Researcher: The target is a SET domain-containing protein from the DPANN group of archaea. What is its site like?

Modeller: Mostly loops, with many charged side chains. All structures and binding outcomes here are computed, not measured.

Researcher: The target sequence is MENDKLIVKKSGISGKGVFAKSEIKKGGTILFLEGEEMDLNEVFRRIDSNEEVSGDPLQIGEDKYLDLNEFSRQINHSCDPNSFVREKNELVAMRDIEKGEEITFDYSTTMSDDEERVHADDRELWDCKCSCGAKNCRKIIDQFKTLPKKRREFYLKNKYVPNFILKKFG

The starting 82-residue minibinder is GIDNLDFATPEQRAALEEAQREVDRLIAEAAARGIDVENPHSRDGDPETRAAYGEYSRAKQTFKRLLRKARESAERRRLARQ

In silico complex, binder last:
């Protein structure tokens, strides 16, 4: 699976990953993370009916999620990422990315579910064990608010987060 | 882990330990079949991998729910003494 700039292949991080076919300069748009938009109720309905066959949906707003398409969902998490999500769903290079380098972003920068609403429905927030291999690996992928203070401040100061995170924590 | 459950009642602690053992059992059982259910992409795998992930995910949710309720219960007890 590939396009003009990106290719999916085996990852040293986890399963498959997305790799740069040529250099991408800092600030350059990598792709727009795309998929079917859902609200939280629809996410819950799909989980309950076992219709969820893709990765965890990407949060893009307070009550707005994307069921990522096959290409977008292959982008792996790193605790020391080279990319970030800006605005709604734009993946942007955080630094120069070399040809052959794996594209990664910190999933926690998009994770701020409505905890009260989730718990009121007797459900729990998603989290995931992390083996990304970074020196600063947190060992867990969890909500933005659980990031170490210095890491949260770094992301917010540089605006390396989508708009809904900036509005909530910025 | 569950090493620091001093806030929980003995009954809550026993339930939490049992729920953790079930999560651990499902991880080990899947691993014996070559399936890493802790990999987030296991939801996108073949039907066997997705089924194993589903079992693991439900067990993990049960553990997390029990842990949250135990913490809420303990916090209510703490506040009641202020």
């Amino acid at each position: 699976m590939e396009n003009d700039k990106l290719i999916v292949k085996k990852s040293g991080i986890s399963g498959k990953g997305v790799f740069a076919k040529s250099e991408i300069k800092k600030g350059g748009t990598i792709l727009f993370l795309e998929g079917e938009e859902m609200d939280l109720n629809e996410v819950f309905r799909r989980i309950d009916s076992n219709e969820e066959v893709s990765g965890d949906p990407l949060q893009i707003g307070e009550d707005k999620y994307l069921d990522l398409n096959e290409f977008s969902r292959q982008i792996n998490h790193s605790c020391d990422p080279n990319s970030f999500v800006r605005e709604k769903n734009e993946l942007v290079a955080m630094r120069d990315i070399e040809k052959g380098e794996e594209i990664t972003f910190d999933y926690s920068t998009t994770m701020s579910d409505d905890e009260e609403r989730v718990h009121a429905d007797d459900r729990e927030l998603w989290d995931c064990k992390c083996s990304c291999g970074a020196k600063n690996c947190r060992k867990i992928i969890d909500q933005f608010k659980t990031l170490p203070k210095k890491r949260r401040e770094f992301y917010l100061k540089n605006k390396y987060v989508p708009n809904f995170i900036l509005k909530k924590f910025g | 882990g569950i090493d620091n459950l001093d806030f929980a009642t003995p009954e809550q602690r026993a339930a939490l330990e049992e729920a953790q053992r079930e999560v651990d059992r499902l991880i080990a059982e899947a691993a014996a079949r070559g399936i890493d259910v802790e990999n987030p992409h296991s939801r996108d795998g073949d039907p066997e991998t997705r089924a194993a992930y589903g079992e693991y995910s439900r067990a993990k949710q049960t553990f997390k729910r029990l842990l949250r309720k135990a913490r809420e219960s303990a916090e209510r007890r703490r506040l009641a003494r202020q």

What does p.Pro40Gly do? This binder loop proline rests against target Cys128.

Modeller: Predicted affinity is higher, so this mutant becomes the reference, our running best. Gly40 only grazes the target, but the pose shifts and binder Arg43 hydrogen-bonds to the target backbone at Gly55 and Asp56. Added flexibility probably lets the loop resettle.

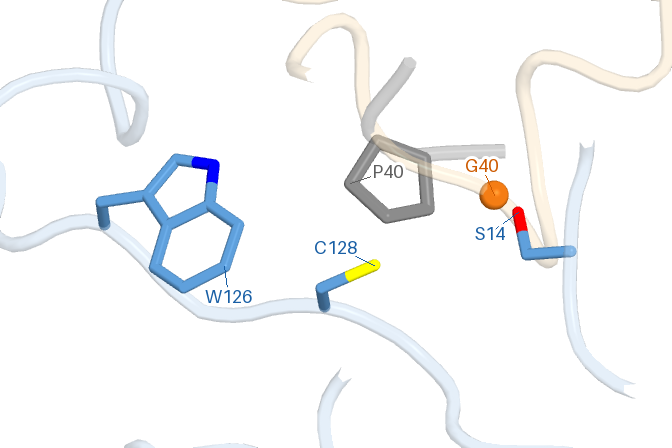
Position 40 in p.Pro40Gly near Ser14, Trp126 and Cys128, with old side chains gray, new ones orange and target residues blue. The close-ups each come from a single predicted structure, whose polar contacts are dashed; the text counts only contacts that most of the models share.

Researcher: And p.Glu75Arg, at a position in the binder's second helix with no steady target contact?

Modeller: Predicted binding is unchanged, and the reference stays. Arginine finds no partner either, which likely makes the charge reversal irrelevant.

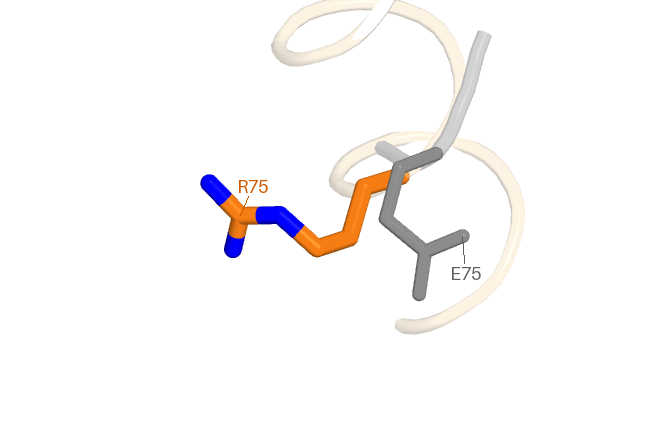
The p.Glu75Arg replacement, with no target residue close enough to draw.

Researcher: What about p.Arg43Tyr/p.Asp44Gln/p.Arg50Gln/p.Lys69Arg? Binder Arg43 also lies against target Asp56, Arg73 and Tyr107, while Asp44 hardly engages. Arg50 and Lys69 form salt bridges with target Asp56 and Asp122, respectively.

Modeller: It is predicted to bind more weakly and is dropped. Gln44 meets target Arg73 and Arg69 keeps its bridge, but Tyr43 and Gln50 lose steady contact. Removing both arginines from around target Asp56 is a plausible cause, though no replacement is isolated.

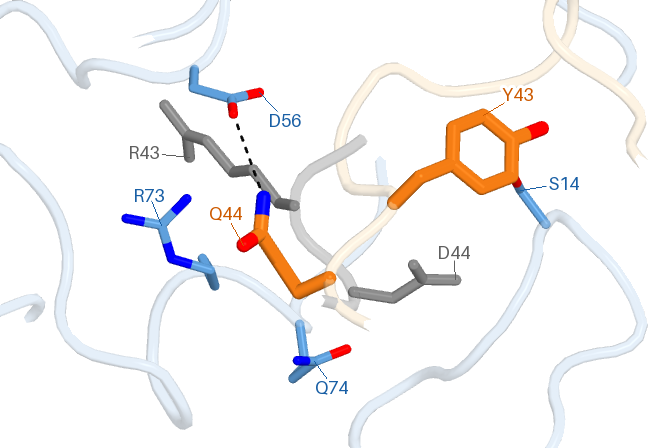
The p.Arg43Tyr/p.Asp44Gln replacements near Ser14, Asp56, Arg73 and Gln74, with the old binder overlaid on the new pose.

Researcher: How does p.Arg68Gln fare? This helical arginine lies against target His119 and Glu124, forming a salt bridge with the latter.

Modeller: Predicted binding is reduced, so Arg68 stays. Glutamine still touches target Glu124, but apparently misses the charge and reach that supplied the bridge and histidine contact.

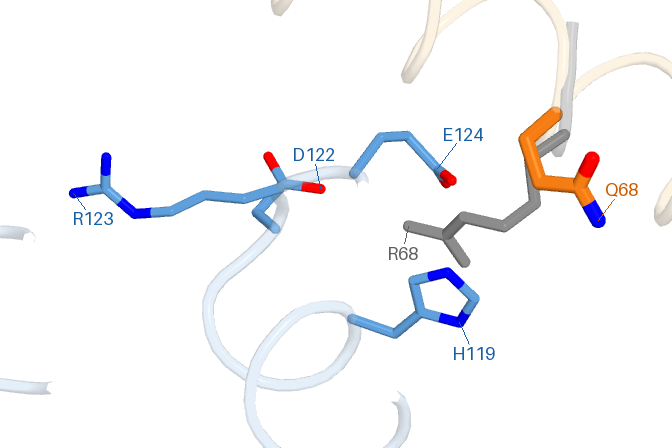
The p.Arg68Gln replacement beside His119 and Glu124.

Researcher: And p.Gly54Ala, where the binder helix brushes target Val53?

Modeller: It is predicted to be tolerated, without displacing the reference. Alanine makes no steady contact, so its methyl group seems to add little here.

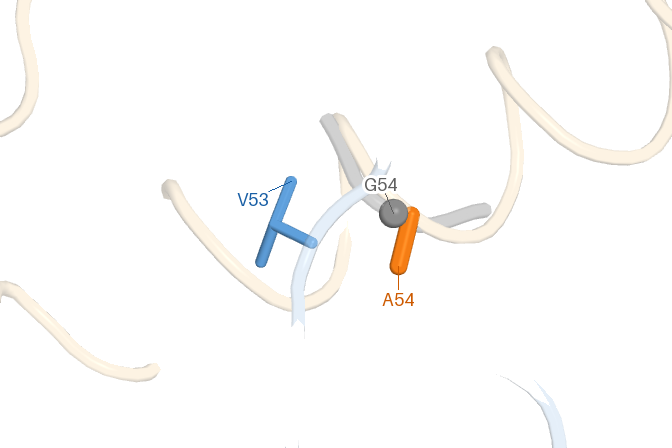
The p.Gly54Ala replacement near Val53.

Researcher: What does p.Arg68Val do to the contacts with target His119 and Glu124?

Modeller: Predicted affinity is far lower, and the mutant is discarded. Valine scarcely reaches target Glu124. Uncharged, shorter than glutamine and less suited to helices, it probably gives up even the packing glutamine retains.

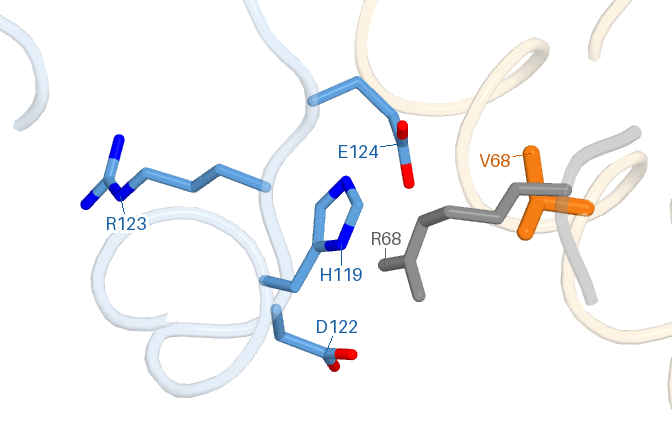
The p.Arg68Val replacement beside His119 and Glu124.

Researcher: What of p.Asp44Glu? The loop aspartate only skims target Gly15, Lys16 and Gln74.

Modeller: Predicted binding is about the same, leaving the reference in place. The longer acid settles against target Gly15 but gains no salt bridge, which may explain the indifference.

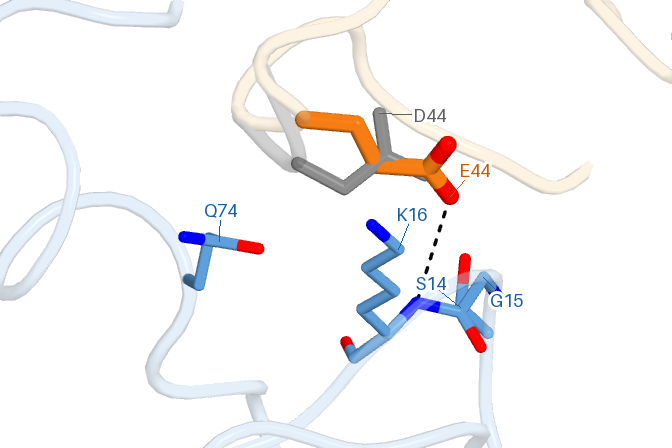
The p.Asp44Glu replacement near Gly15, Lys16 and Gln74.

Researcher: And p.Lys69Tyr, at the helix's salt bridge to target Asp122?

Modeller: The mutant is level by the score and is not adopted. Tyrosine hydrogen-bonds to the same aspartate, suggesting that a neutral donor can substitute for the charge.

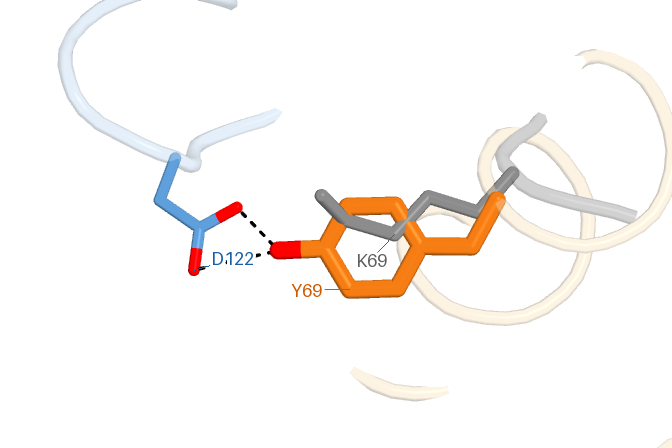
The p.Lys69Tyr replacement beside Asp122.

Researcher: How about p.Asp44Gly, removing that loosely engaged loop side chain?

Modeller: This is predicted to be advantageous and joins the reference. Gly44 makes a backbone-to-backbone hydrogen bond with target Lys16, and binder His41 regains a hydrogen bond to target Asn76. Backbone freedom seems more useful here than either acid.

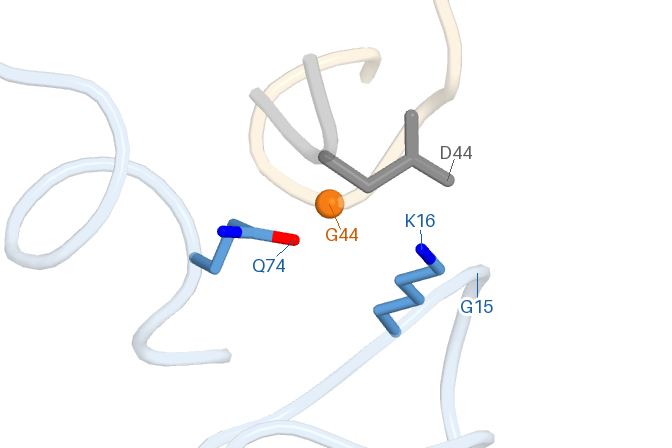
The p.Asp44Gly replacement near Gly15, Lys16 and Gln74.

Researcher: And p.Asn39Asp? This loop asparagine lightly touches target Lys129 and Ser131.

Modeller: Predicted affinity is lower, so Asn39 remains. Aspartate hydrogen-bonds to target Ser14, but binder His41 trades target Asn76, Tyr107 and Trp126 for Ile13, Ser14 and His77. That rearrangement may cost more than the new bond supplies.

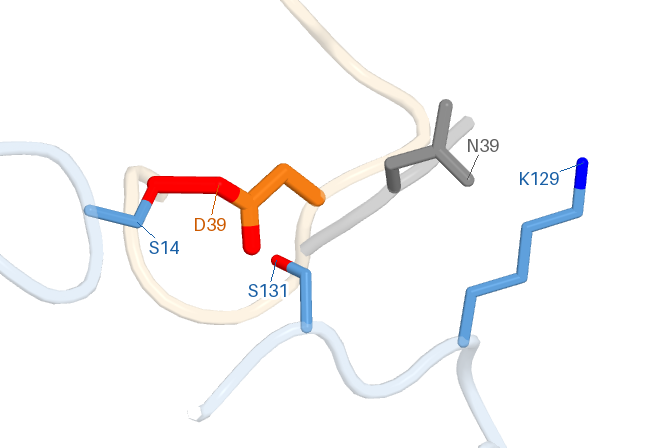
The p.Asn39Asp replacement near Ser14, Lys129 and Ser131.

Researcher: What does p.Arg68Gln do in the current reference, where arginine still contacts target His119 and Glu124?

Modeller: Again it is predicted to be damaging and is rejected. Glutamine hardly reaches target Glu124, and binder Lys60 loses its bonds to target Asp127. The preference for arginine appears to persist after the loop change.

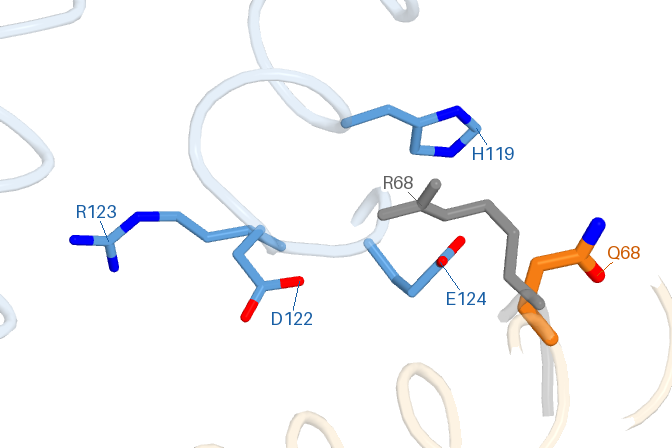
The p.Arg68Gln replacement near His119, Asp122, Arg123 and Glu124.

Researcher: What about p.His41Met/p.Tyr53Arg/p.Gly54Ala/p.Arg65Leu? Binder His41 contacts target Asn76, Tyr107 and Trp126. In the helix, Tyr53 touches target Val53 and Trp126, Gly54 grazes that valine, and Arg65 lies against target Glu124 and bridges to Asp122.

Modeller: The mutant is predicted to bind more tightly, and all four replacements enter the reference. Met41 nestles among target Ile13, Ser14, His77, Cys130, Ser131 and Cys132, its backbone bonding to His77 and Tyr107. Binder Arg53 forms a salt bridge with target Asp56, Ala54 meets target Val53, and Leu65 retains the packing without the bridge. Flexible, nonpolar methionine plausibly suits that pocket, but the credit cannot be divided.

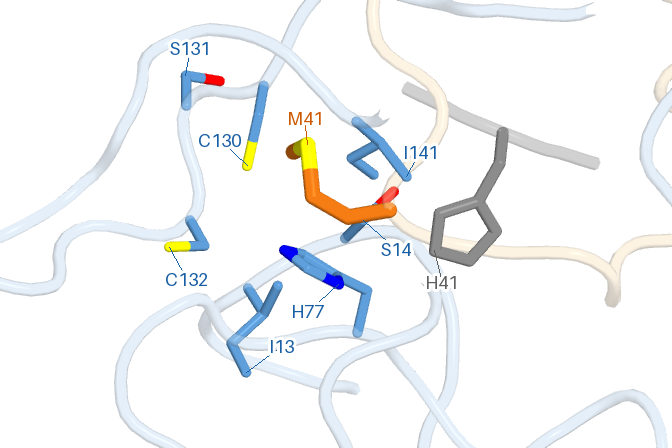
The p.His41Met replacement among Ile13, Ser14, His77, Cys130 and Cys132, with the old binder overlaid on the new pose.

Researcher: And p.Arg50Ala/p.Arg53Trp/p.Ser57Asn/p.Arg58Lys, along the helix? Both Arg50 and Arg53 bridge to target Asp56, and Arg50 also to Glu52. Binder Ser57 skims target Ser54 and Trp126, while Arg58 hydrogen-bonds to target Asn50.

Modeller: It is inferior by the score, and the reference stands. Ala50 loses contact, and Trp53 merely rests on target Val53 and Asp56. Asn57 bonds to target Trp126, and Lys58 keeps its predecessor's bond. The lost salt bridges may be responsible, although four changes prevent certainty.

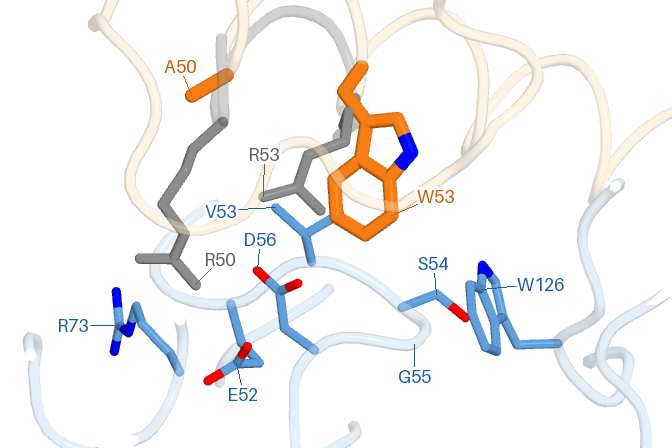
The p.Arg50Ala/p.Arg53Trp replacements near Glu52, Val53, Asp56 and Arg73.

Researcher: What of p.Asn39Ser/p.Gly40Ala/p.Met41Ser/p.Arg43Gly, in the loop? Asn39 now hydrogen-bonds to target Ser131, and Gly40 to the target backbone at Lys129. Met41 fills its pocket, and Arg43 grips target Gly55 and Asp56.

Modeller: Predicted binding is reduced, so none is kept. Ala40 preserves its backbone bond and adds one to target Ser14, but Ser39, Ser41 and Gly43 make only glancing contact. Together, the smaller residues probably leave too much of the site empty.

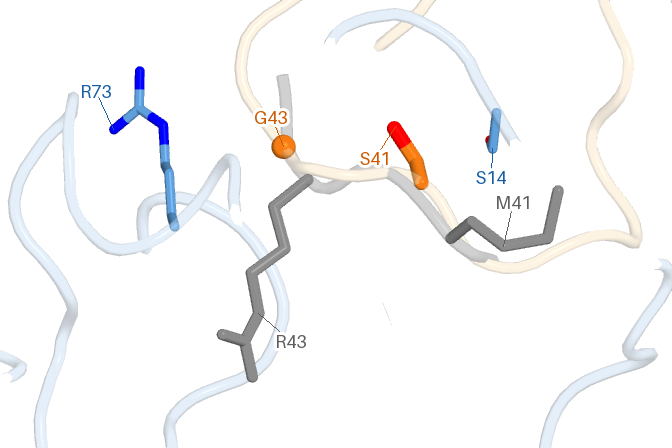
The p.Met41Ser/p.Arg43Gly replacements near Ser14 and Arg73, with the old binder overlaid on the new pose.

Researcher: And p.Ala54Val, where alanine sits against target Val53?

Modeller: Predicted affinity is lower, and alanine stays. The new valine contacts target Asn50 instead, while binder Glu38 and Asn39 lose contacts with target Lys129 and Ser131. A branched side chain may nudge the binder out of position, where glycine and alanine both fit.

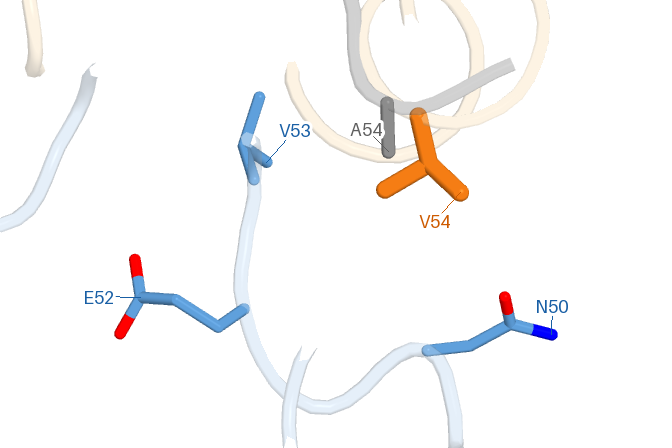
The p.Ala54Val replacement near Asn50, Glu52 and Val53.

Researcher: How does p.Gln61Tyr fare? This helical glutamine lies against target Glu124 and hydrogen-bonds to its backbone.

Modeller: Predicted binding is unchanged, so the reference holds. The ring spreads over target Ser54, Glu124, Leu125 and Trp126, perhaps offsetting the lost hydrogen bond.

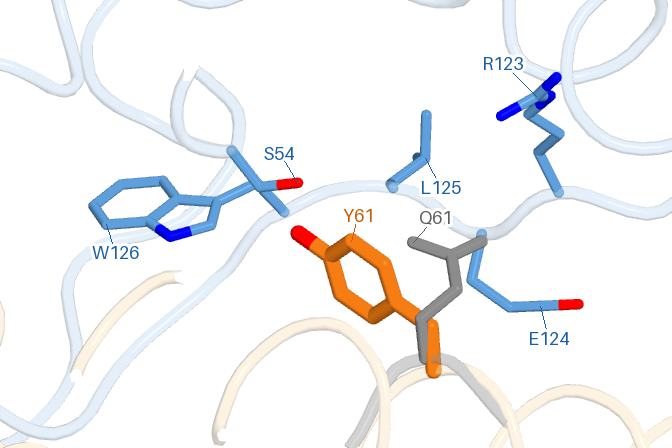
The p.Gln61Tyr replacement beside Ser54, Glu124, Leu125 and Trp126.

Researcher: And p.Glu38Ser? The loop glutamate holds target Lys129 through a salt bridge, packing and a backbone bond.

Modeller: It is predicted to be tolerated, but is not carried forward. Serine only brushes target Cys128 and Lys129. The contacts do not explain why losing so much costs so little.

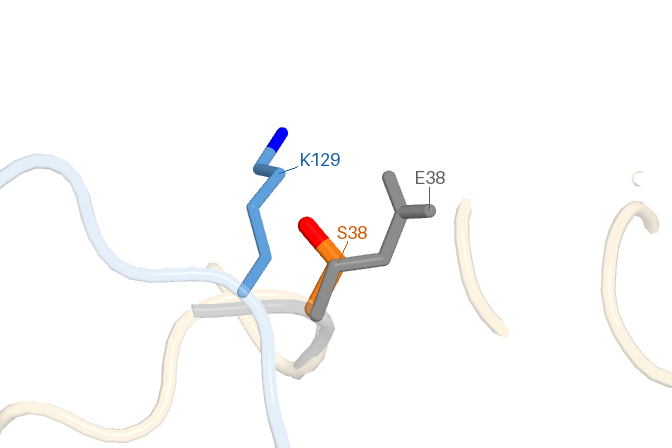
The p.Glu38Ser replacement beside Lys129.

Researcher: What about p.Lys60Glu? This helical lysine bonds to both the side chain and backbone of target Asp127.

Modeller: Predicted affinity is about the same, and Lys60 is retained. Glutamate has no steady contact, so the original bridge seems dispensable, possibly because binder Lys64 also pairs with that aspartate in the reference.

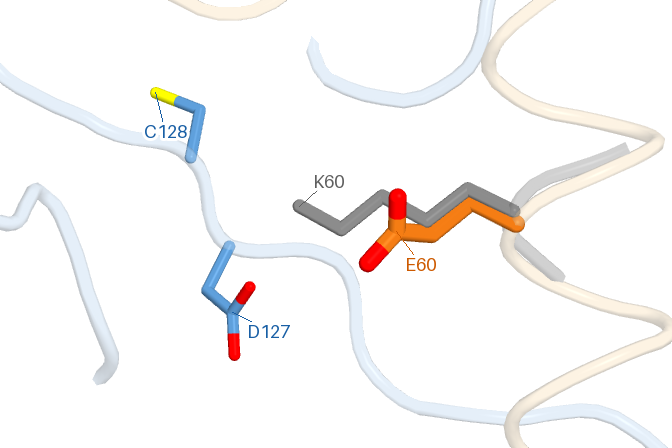
The p.Lys60Glu replacement near Asp127 and Cys128.

Researcher: Which design is best overall?

Modeller: The one carrying p.Pro40Gly/p.His41Met/p.Asp44Gly/p.Tyr53Arg/p.Gly54Ala/p.Arg65Leu. It is far superior to the start by the score, with a confidently predicted interface. Its sequence is GIDNLDFATPEQRAALEEAQREVDRLIAEAAARGIDVENGMSRGGDPETRAARAEYSRAKQTFKLLLRKARESAERRRLARQ

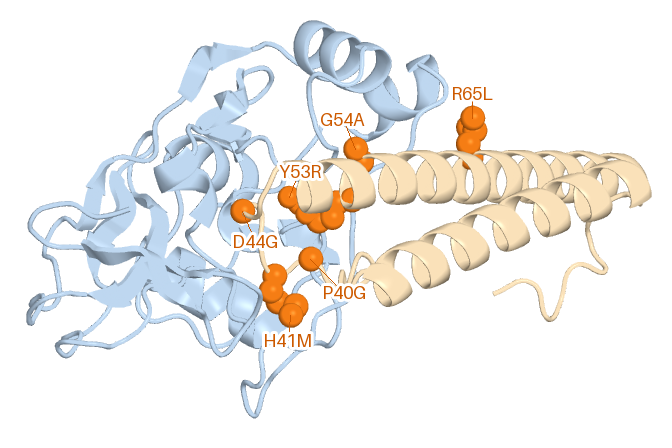
The whole final complex, with the target pale blue, the binder pale orange and side chains differing from the start as orange spheres.

Researcher: What does this target want from a binder?

Modeller: The predictions favor a flexible loop with glycines at binder positions 40 and 44, whose backbones finally bond to target Lys129 and Arg73, and asparagine rather than aspartate at 39. Arg68, facing target His119 and Glu124, has the clearest support among the charged residues.

They also favor Met41 in the pocket by target His77, and arginines at binder positions 43, 50 and 53 around target Asp56, though that evidence comes from combined replacements. Binder positions 38, 60, 61 and 69 are more forgiving despite their contacts. The changes to avoid are shortening and neutralizing Arg68, stripping the arginine cluster, shrinking the loop's anchoring side chains together, and putting a branched residue like valine at position 54.